Client: A phenylalanine stands out on the target, with several binder side chains gathered around its ring. The target is a DUF4116 domain-containing protein from Sneathia, possibly just one domain of it.

Target sequence: MNWANKKEVIQELKINGEALKYASPNLQDNKEVVITAVSNTALAITYASTRLKDDDNIMNIVIKNNPFAILYFSQRLKEKYREKNIKQALNYTLEELRYKRQQLINKINEINNELNEITISVYKIKLQEINNEIERNGEKRDE

The starting design is a 64-residue minibinder: MSKFKELINLVAAIAFEFGDDDDIEEAARFYDELKDSDDVSEIISELKRFLNRVFDNFERRRRQ

The two are predicted to dock like this:
């Protein structure tokens, strides 16, 4: 792999966006290269140049897939994104805020119940796989 | 995988709508924990504590 070759690097980034960390500094500052990387893996933005960490278009692509990747962008973009969200929260009345809080608690409990059900199902499948292995090994010895 | 995505969206909603900069950084650590964790019960307990702290702090900031 030639990590300074734009075409070769782009082909790898379509499969593995984190490979941007191996790209030459010039390619880490190349908008098409970085967009390819972050479209595959949002956190690939950490390997981009400082200039591209201040790019509004790249930010919009990245936060659509992983909203927490905003922490790796410039201070200007972090402040812009935060101001937008704060305006929404300040419009809640106290009653609306209490209702929203309860909705979030209820959602957490719902997710917890569903995850517990999924975990039980996974353990049942794993136990069956272990039992199948024991039966197969027993048949091999008999033969 | 759908429930993991729901937890991520929930943590993001709490942090970005009601949290300060410190809360947003803590939420990013939850994302890392959720991605790698086998202990959902502990994460759920931590998430409830996070939610309550963020809302208590937000209500306190509004009264000032």

How do they fit together?

Consultant: Every structure and binding effect here is computed, and none is measured. That ring is the target's Phe68, met by the binder's first and second helices. The first and third helices also lie along a target helix bearing Leu97, Arg101, Leu104 and Ile108. Each step edits the binder and is compared with the best design so far.

Client: Take Ala12Met. The alanine rests against the target's Pro67 and Phe68.

Consultant: The modelled interaction gets weaker, so alanine stays. Methionine additionally reaches the target's Leu71, but binder Val11 and Phe16 lose Phe68, and binder Ile24 loses Leu71. The longer chain probably crowds its neighbors.

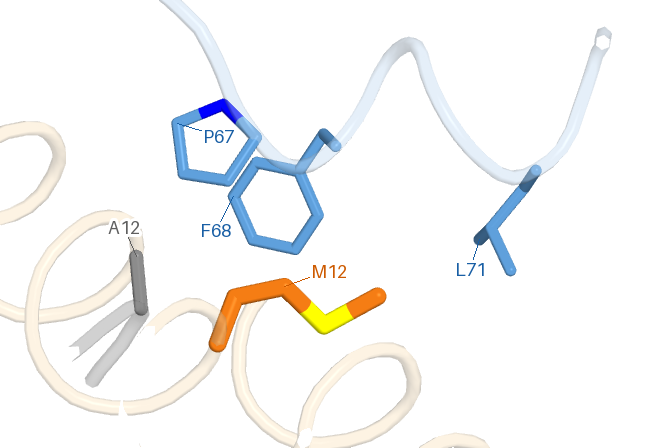
Ala12Met beside Pro67, Phe68 and Leu71, with the old side chain gray, the new one orange and target residues blue. These views use one predicted model apiece and draw its polar contacts as dashes; the text follows the consensus of the predictions, so the two can differ.

Client: What about Val11Leu? The valine also touches the target's Phe68.

Consultant: This comes out ahead in the prediction and is kept. Leucine has the same partner, so the contacts alone don't explain the gain. It may fit the ring better, and it generally suits a helix better than valine.

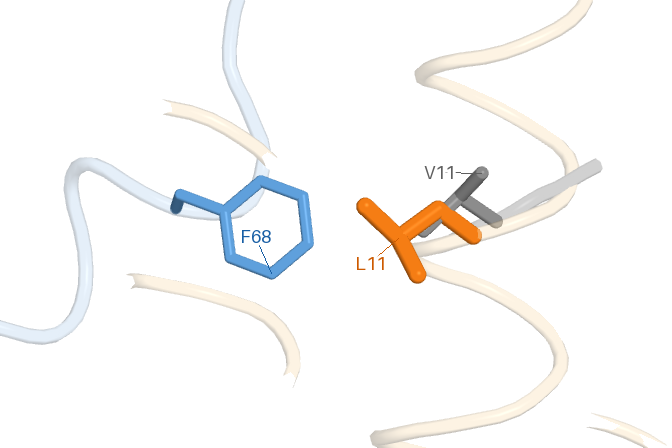
Val11Leu beside the target's Phe68.

Client: And Ile44Ala, in the third helix? Isoleucine meets the target's Ile108 and Asn112.

Consultant: The prediction hardly moves, and isoleucine stays. Alanine keeps Asn112 but gives up Ile108, perhaps cheaply because other binder residues still cover it.

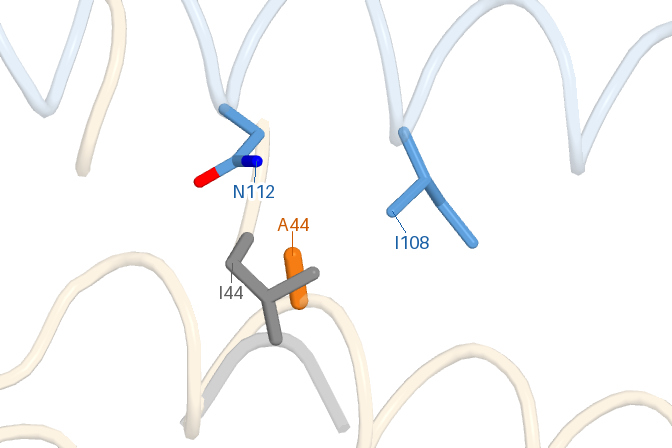
Ile44Ala with the target's Ile108 and Asn112.

Client: Consider Leu51Tyr + Phe58Tyr. Leu51 lies on the target's Leu104 and Ile105, and Phe58 on its Ala89, Leu90 and Leu97.

Consultant: The calculation strongly disfavors the pair, which is dropped. No reliable binding arrangement emerges. Extra bulk or hydroxyl groups may suit these nonpolar patches poorly, but either edit could be responsible.

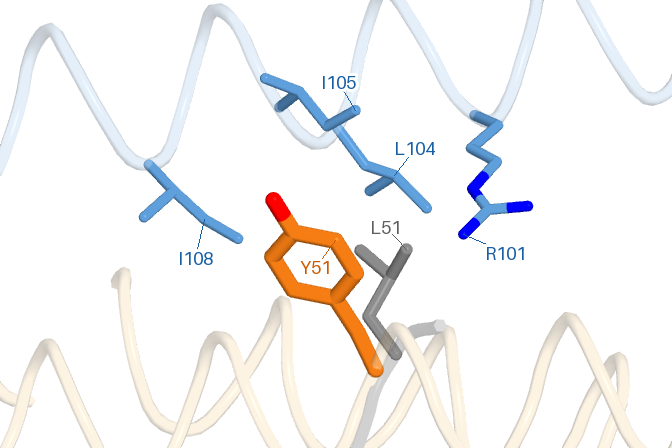
Leu51Tyr near the target's Arg101, Leu104, Ile105 and Ile108.

Client: What happens with Ala27Gly + Lys35Met? Ala27 touches the target's Phe68, while Lys35 has no lasting partner.

Consultant: The modelled interaction gets stronger, and both carry forward. Gly27 only grazes Phe68, which binder Ala15 now meets. Met35 rests on the target's Tyr123 and forms a backbone hydrogen bond with its Lys124, while binder Phe4 reaches Ile120 and Tyr123. A wider nonpolar footprint could explain the gain, though neither edit is isolated.

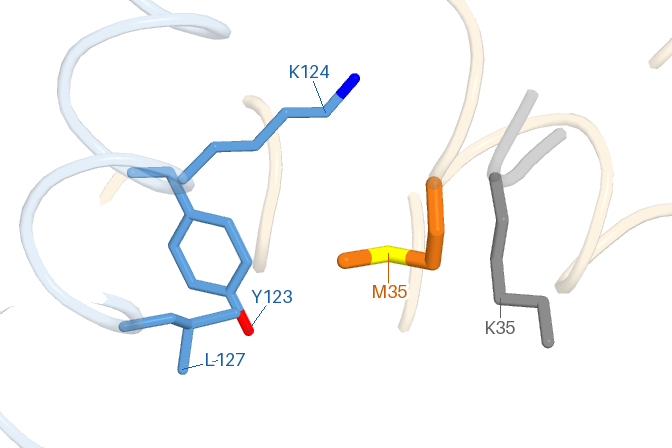
Lys35Met near the target's Tyr123, Lys124 and Leu127.

Client: How about Lys3Pro + Glu17Gln? Lys3 forms a salt bridge with the target's Glu114, and Glu17 lies against its Asn85.

Consultant: Favored by the calculation, this becomes the best design so far. Pro3 gives up the salt bridge but contacts Glu114 and Leu115, Gln17 stays on Asn85, and binder Glu6 gains the target's Ile111. Proline is often comfortable at the start of a helix, though removing the charge at 17 could matter as much.

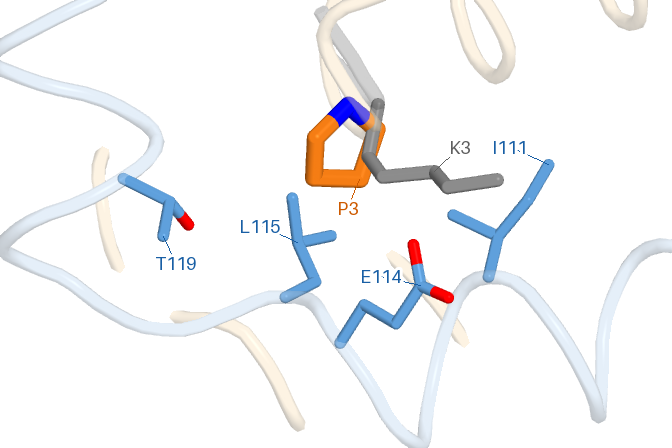
Lys3Pro among the target's Ile111, Glu114, Leu115 and Thr119.

Client: Next is Tyr31Glu + Asp36Gln. Tyr31 leans on the target's Asn66 and Phe68, and Asp36 brushes its Lys124.

Consultant: That falls behind in the prediction and is set aside. Glu31 hydrogen-bonds to Asn66 and still touches Phe68, while Gln36 finds no regular partner. A carboxylate is plausibly a poorer neighbor for Phe68 than a ring, but the second edit clouds the cause.

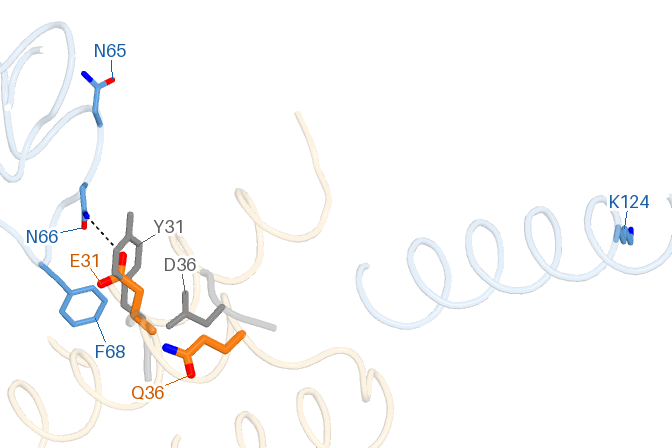
Tyr31Glu and Asp36Gln with the target's Asn65, Asn66, Phe68 and Lys124.

Client: And Leu7Arg + Leu51Ile? Leu7 sits on the target's Ile111, and Leu51 on its Leu104 and Ile105.

Consultant: The modelled interaction gets much weaker, so both leucines stay. Arg7 keeps Ile111 and forms a salt bridge with the target's Glu114, but Ile51 loses Ile105. The binder shifts, taking its Pro3 off Glu114 and Leu115. Whichever edit drives this, the new charge pair apparently cannot offset the disturbed packing.

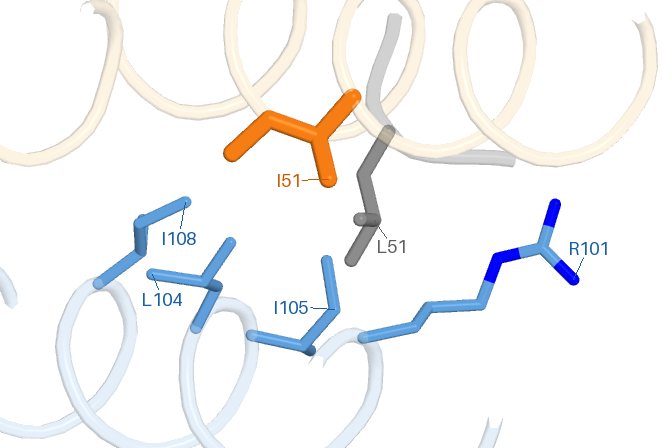
Leu51Ile near the target's Arg101, Leu104, Ile105 and Ile108.

Client: What of Pro3Tyr + Leu47Met? Pro3 touches the target's Glu114 and Leu115, and Leu47 its Ile108.

Consultant: The calculation disfavors them, and neither is kept. Tyr3 meets Leu115 and Ile118, and Met47 stays on Ile108, but binder Phe4 loses Leu115 and binder Ala12 loses Phe68. The big ring might displace the first helix, or flexible methionine might fit less snugly.

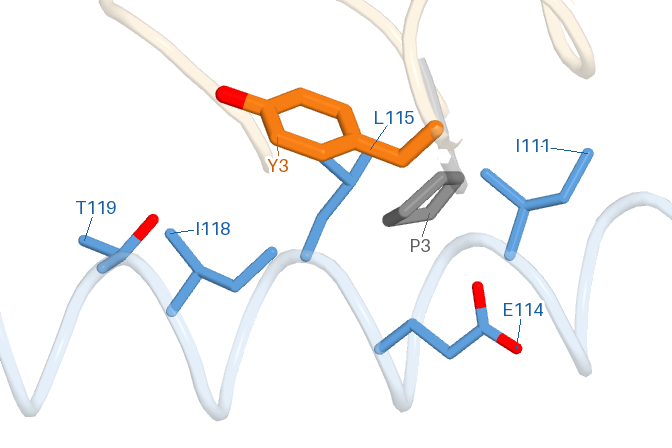
Pro3Tyr among the target's Ile111, Glu114, Leu115, Ile118 and Thr119.

Client: Now Leu10Gly + Ile44Lys. Leu10 contacts the target's Lys107 and Ile108, and Ile44 its Ile108 and Asn112.

Consultant: These come out far behind in the prediction and are discarded, with no dependable placement of the binder. Glycine removes a nonpolar side chain and can loosen a helix, while lysine brings charge near Ile108. Either could do the damage.

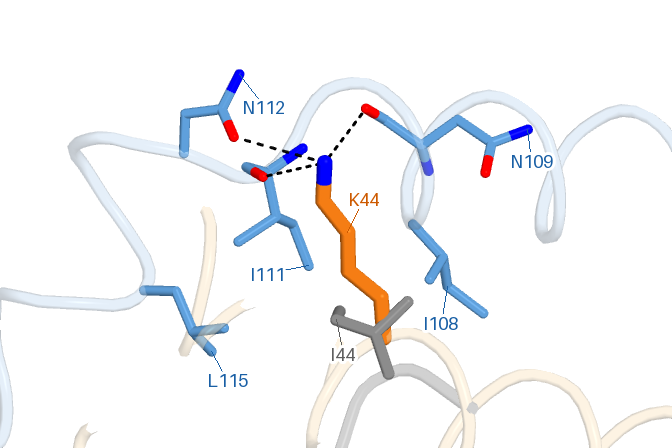
Ile44Lys near the target's Ile108, Asn109, Ile111, Asn112 and Leu115.

Client: How does Ala12Gly + Ala13Asn + Ala28Ile fare? Ala12 touches the target's Pro67 and Phe68, Ala13 has no consistent contact, and Ala28 touches Phe68.

Consultant: The trio strengthens the modelled interaction, and all are carried forward. Ile28 spans the target's Phe68 and Leu71. Gly12 only skims Pro67 and Phe68, and Asn13 skims Pro67. Binder Asn9 gains hydrogen bonds to the target backbone at Lys64 and Asn65. Less bulk at 12 may let the helix settle closer, consistent with the methionine result, but the credit cannot be divided.

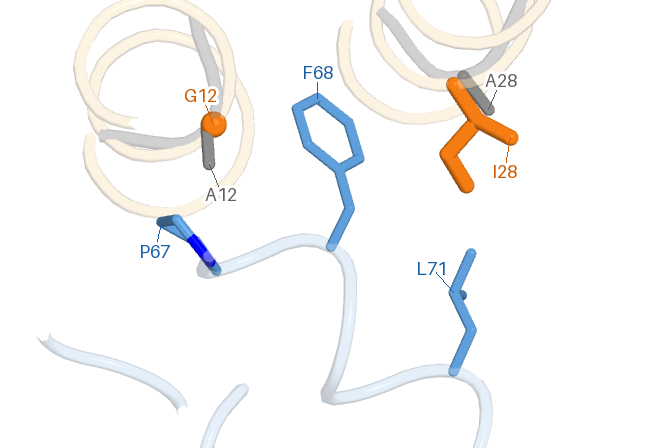
Ala28Ile and Ala12Gly by the target's Pro67, Phe68 and Leu71, with the old binder laid onto the new pose.

Client: What about Ile44Val? The isoleucine still meets the target's Ile108 and Asn112.

Consultant: It comes out level in the prediction and isn't adopted. Like alanine, valine retains only Asn112, again suggesting that reaching Ile108 from here is dispensable.

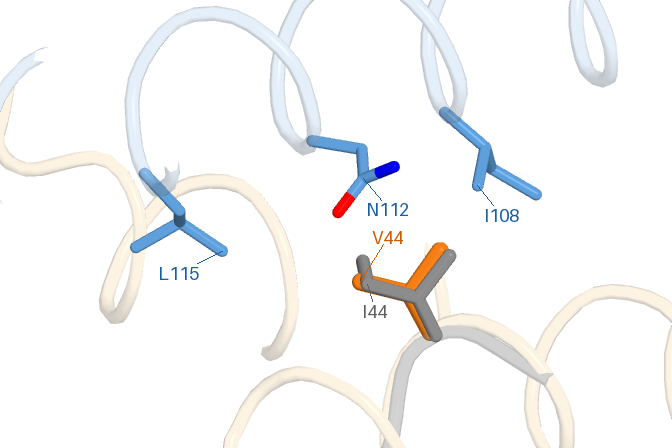
Ile44Val with the target's Ile108, Asn112 and Leu115.

Client: And Glu6His + Gln17Met? Glu6 pairs with the target's Lys107, touches its Ile111 and sits near its like-charged Glu114. Gln17 lightly contacts its Asn85 and Ala89.

Consultant: The calculation has no real preference, so the design stands. His6 keeps Ile111, shedding both the salt bridge and the repulsion, which may cancel. Met17 lies against Asn85, Gln88 and Ala89 with no evident net benefit.

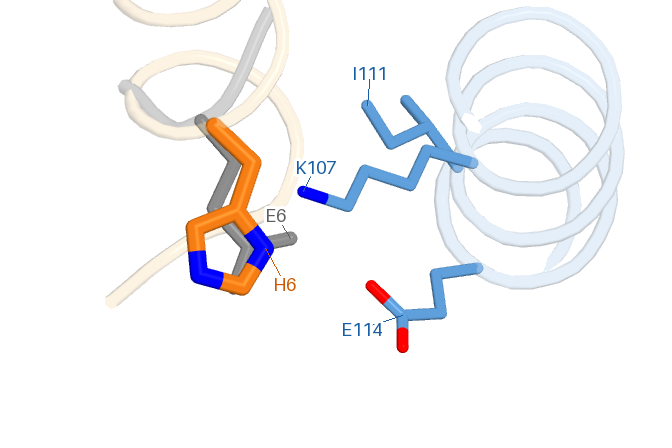
Glu6His with the target's Lys107, Ile111 and Glu114.

Client: Take Leu10Ile + Tyr31Glu. Leu10 rests on the target's Leu104, Lys107 and Ile108. Tyr31 hydrogen-bonds to its Asn66 and touches Phe68.

Consultant: The modelled interaction weakens, and the pair is dropped. Ile10 loses Leu104, which binder Ile14 picks up. Glu31 touches Phe68 without the Asn66 bond. Glutamate at 31 has now appeared in two disfavored pairs, making it the likelier cause.

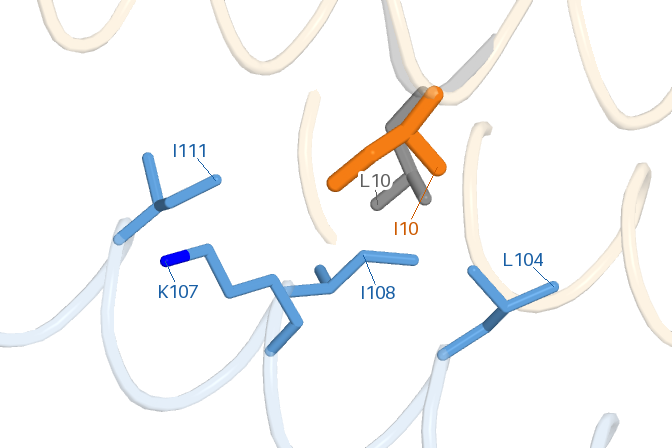
Leu10Ile among the target's Leu104, Lys107, Ile108 and Ile111.

Client: And Leu10Ile + Arg63Ser? Leu10 has those same partners, and Arg63 has no stable target contact.

Consultant: Neither ahead nor behind in the prediction, this isn't kept. Binder Ile14 again takes over Leu104, and Ser63 also lacks a partner. Isoleucine seems tolerable at 10, pointing further to Tyr31Glu as the previous step's problem.

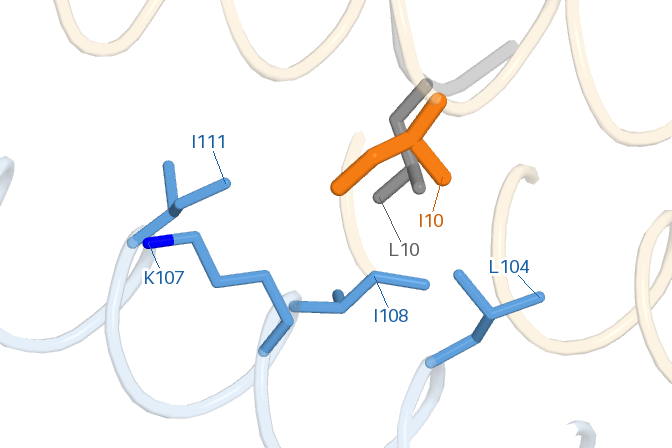
Leu10Ile with the target's Leu104, Lys107, Ile108 and Ile111.

Client: What does Gly27Pro do? The glycine makes only faint contact with the target's Phe68.

Consultant: It is heavily disfavored by the calculation, so glycine stays. Proline meets the target's Leu71, but binder Leu11 loses Phe68 and binder Asn9 loses its bond to Lys64. Unlike position 3, this lies well inside a helix, where proline's missing backbone hydrogen and rigid ring probably distort the fold.

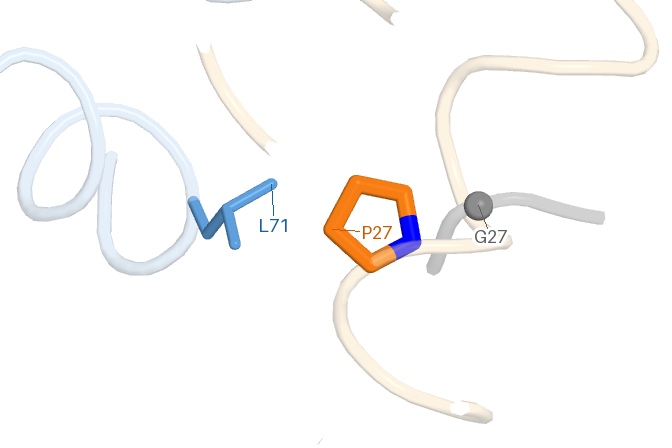
Gly27Pro beside the target's Leu71.

Client: How about Ile8Val? The isoleucine lies against the target's Phe68.

Consultant: The modelled interaction is essentially unchanged, and isoleucine remains. Valine keeps Phe68 and adds the target's Asn66, so either branched side chain seems adequate.

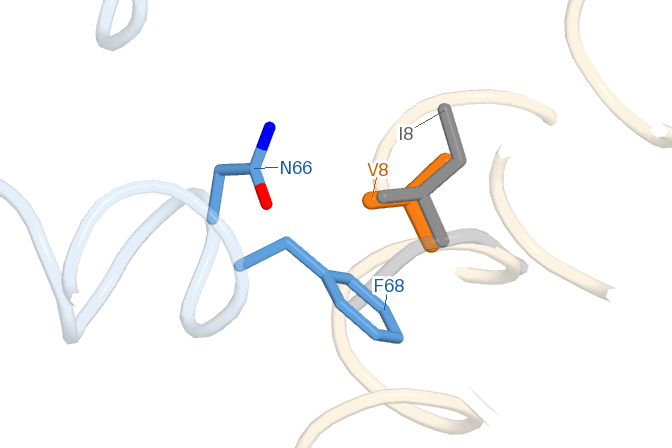
Ile8Val with the target's Asn66 and Phe68.

Client: Consider Val40Ala + Asn52Asp. Val40 touches the target's Leu115, and Asn52 hydrogen-bonds to its Arg101.

Consultant: The prediction is a draw, so neither is taken up. Ala40 still reaches Leu115, and Asp52 forms a salt bridge with Arg101. Binder Asp56 and Glu59 already pair with that arginine, so another acid may add little.

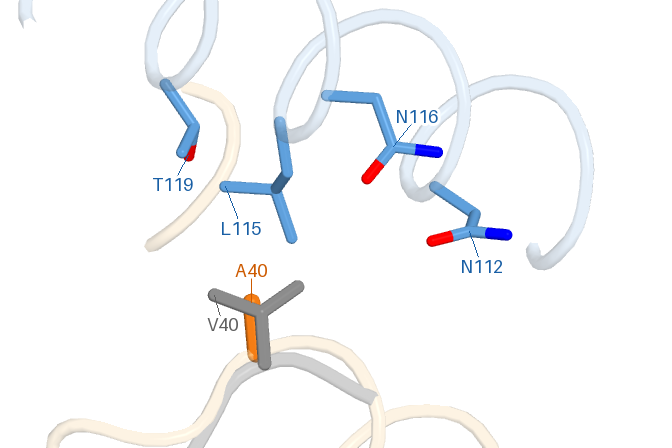
Val40Ala near the target's Asn112, Leu115, Asn116 and Thr119.

Client: And Val40Asp, at that same contact with the target's Leu115?

Consultant: The calculation rates it about the same, and valine stays. Aspartate holds no regular target contact, suggesting this position contributes little.

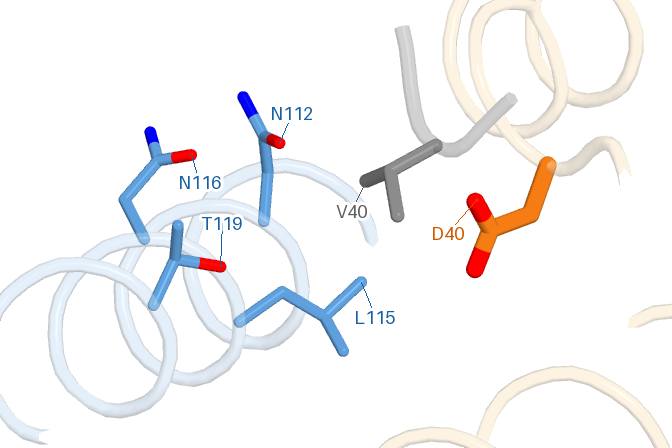
Val40Asp near the target's Asn112, Leu115, Asn116 and Thr119.

Client: Which design is best overall?

Consultant: The one carrying Lys3Pro + Val11Leu + Ala12Gly + Ala13Asn + Glu17Gln + Ala27Gly + Ala28Ile + Lys35Met. It comes out far ahead of the start in the prediction, with a confidently modelled interface, although the earlier contacts with the target's Tyr123 are no longer evident.

Final sequence: MSPFKELINLLGNIAFQFGDDDDIEEGIRFYDELMDSDDVSEIISELKRFLNRVFDNFERRRRQ

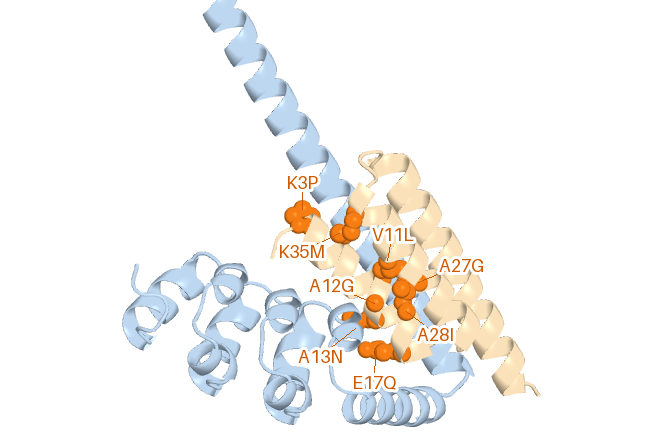
The whole final complex, with the target pale blue, the binder pale orange and side chains that differ from the start as orange spheres.

Client: So what does this target want from a binder?

Consultant: The predictions favor surrounding the target's Phe68 with nonpolar and aromatic side chains: binder Ile8, Leu11, Phe16, Ile28 and Tyr31, with small residues at 12 and 27. Only Val11Leu shows a gain on its own.

Along the target helix from Leu97 to Ile111, the favored design uses leucines at binder positions 7, 10, 47 and 51, and phenylalanines at 18, 55 and 58. Around these, binder Asp21 pairs with the target's Arg82, binder Asp56 and Glu59 pair with its Arg101, and binder Asn9 bonds to its backbone. Several of these positions are never varied, so their roles are inferred from the model.

Binder position 40 tolerates alanine or aspartate, and 44 tolerates alanine or valine. The predictions argue against methionine at 12, proline at 27 and probably glutamate at 31. They also disfavor the combinations that replace Leu51, strip Leu10 to glycine or exchange Pro3 for tyrosine, though the partner edits may share the blame.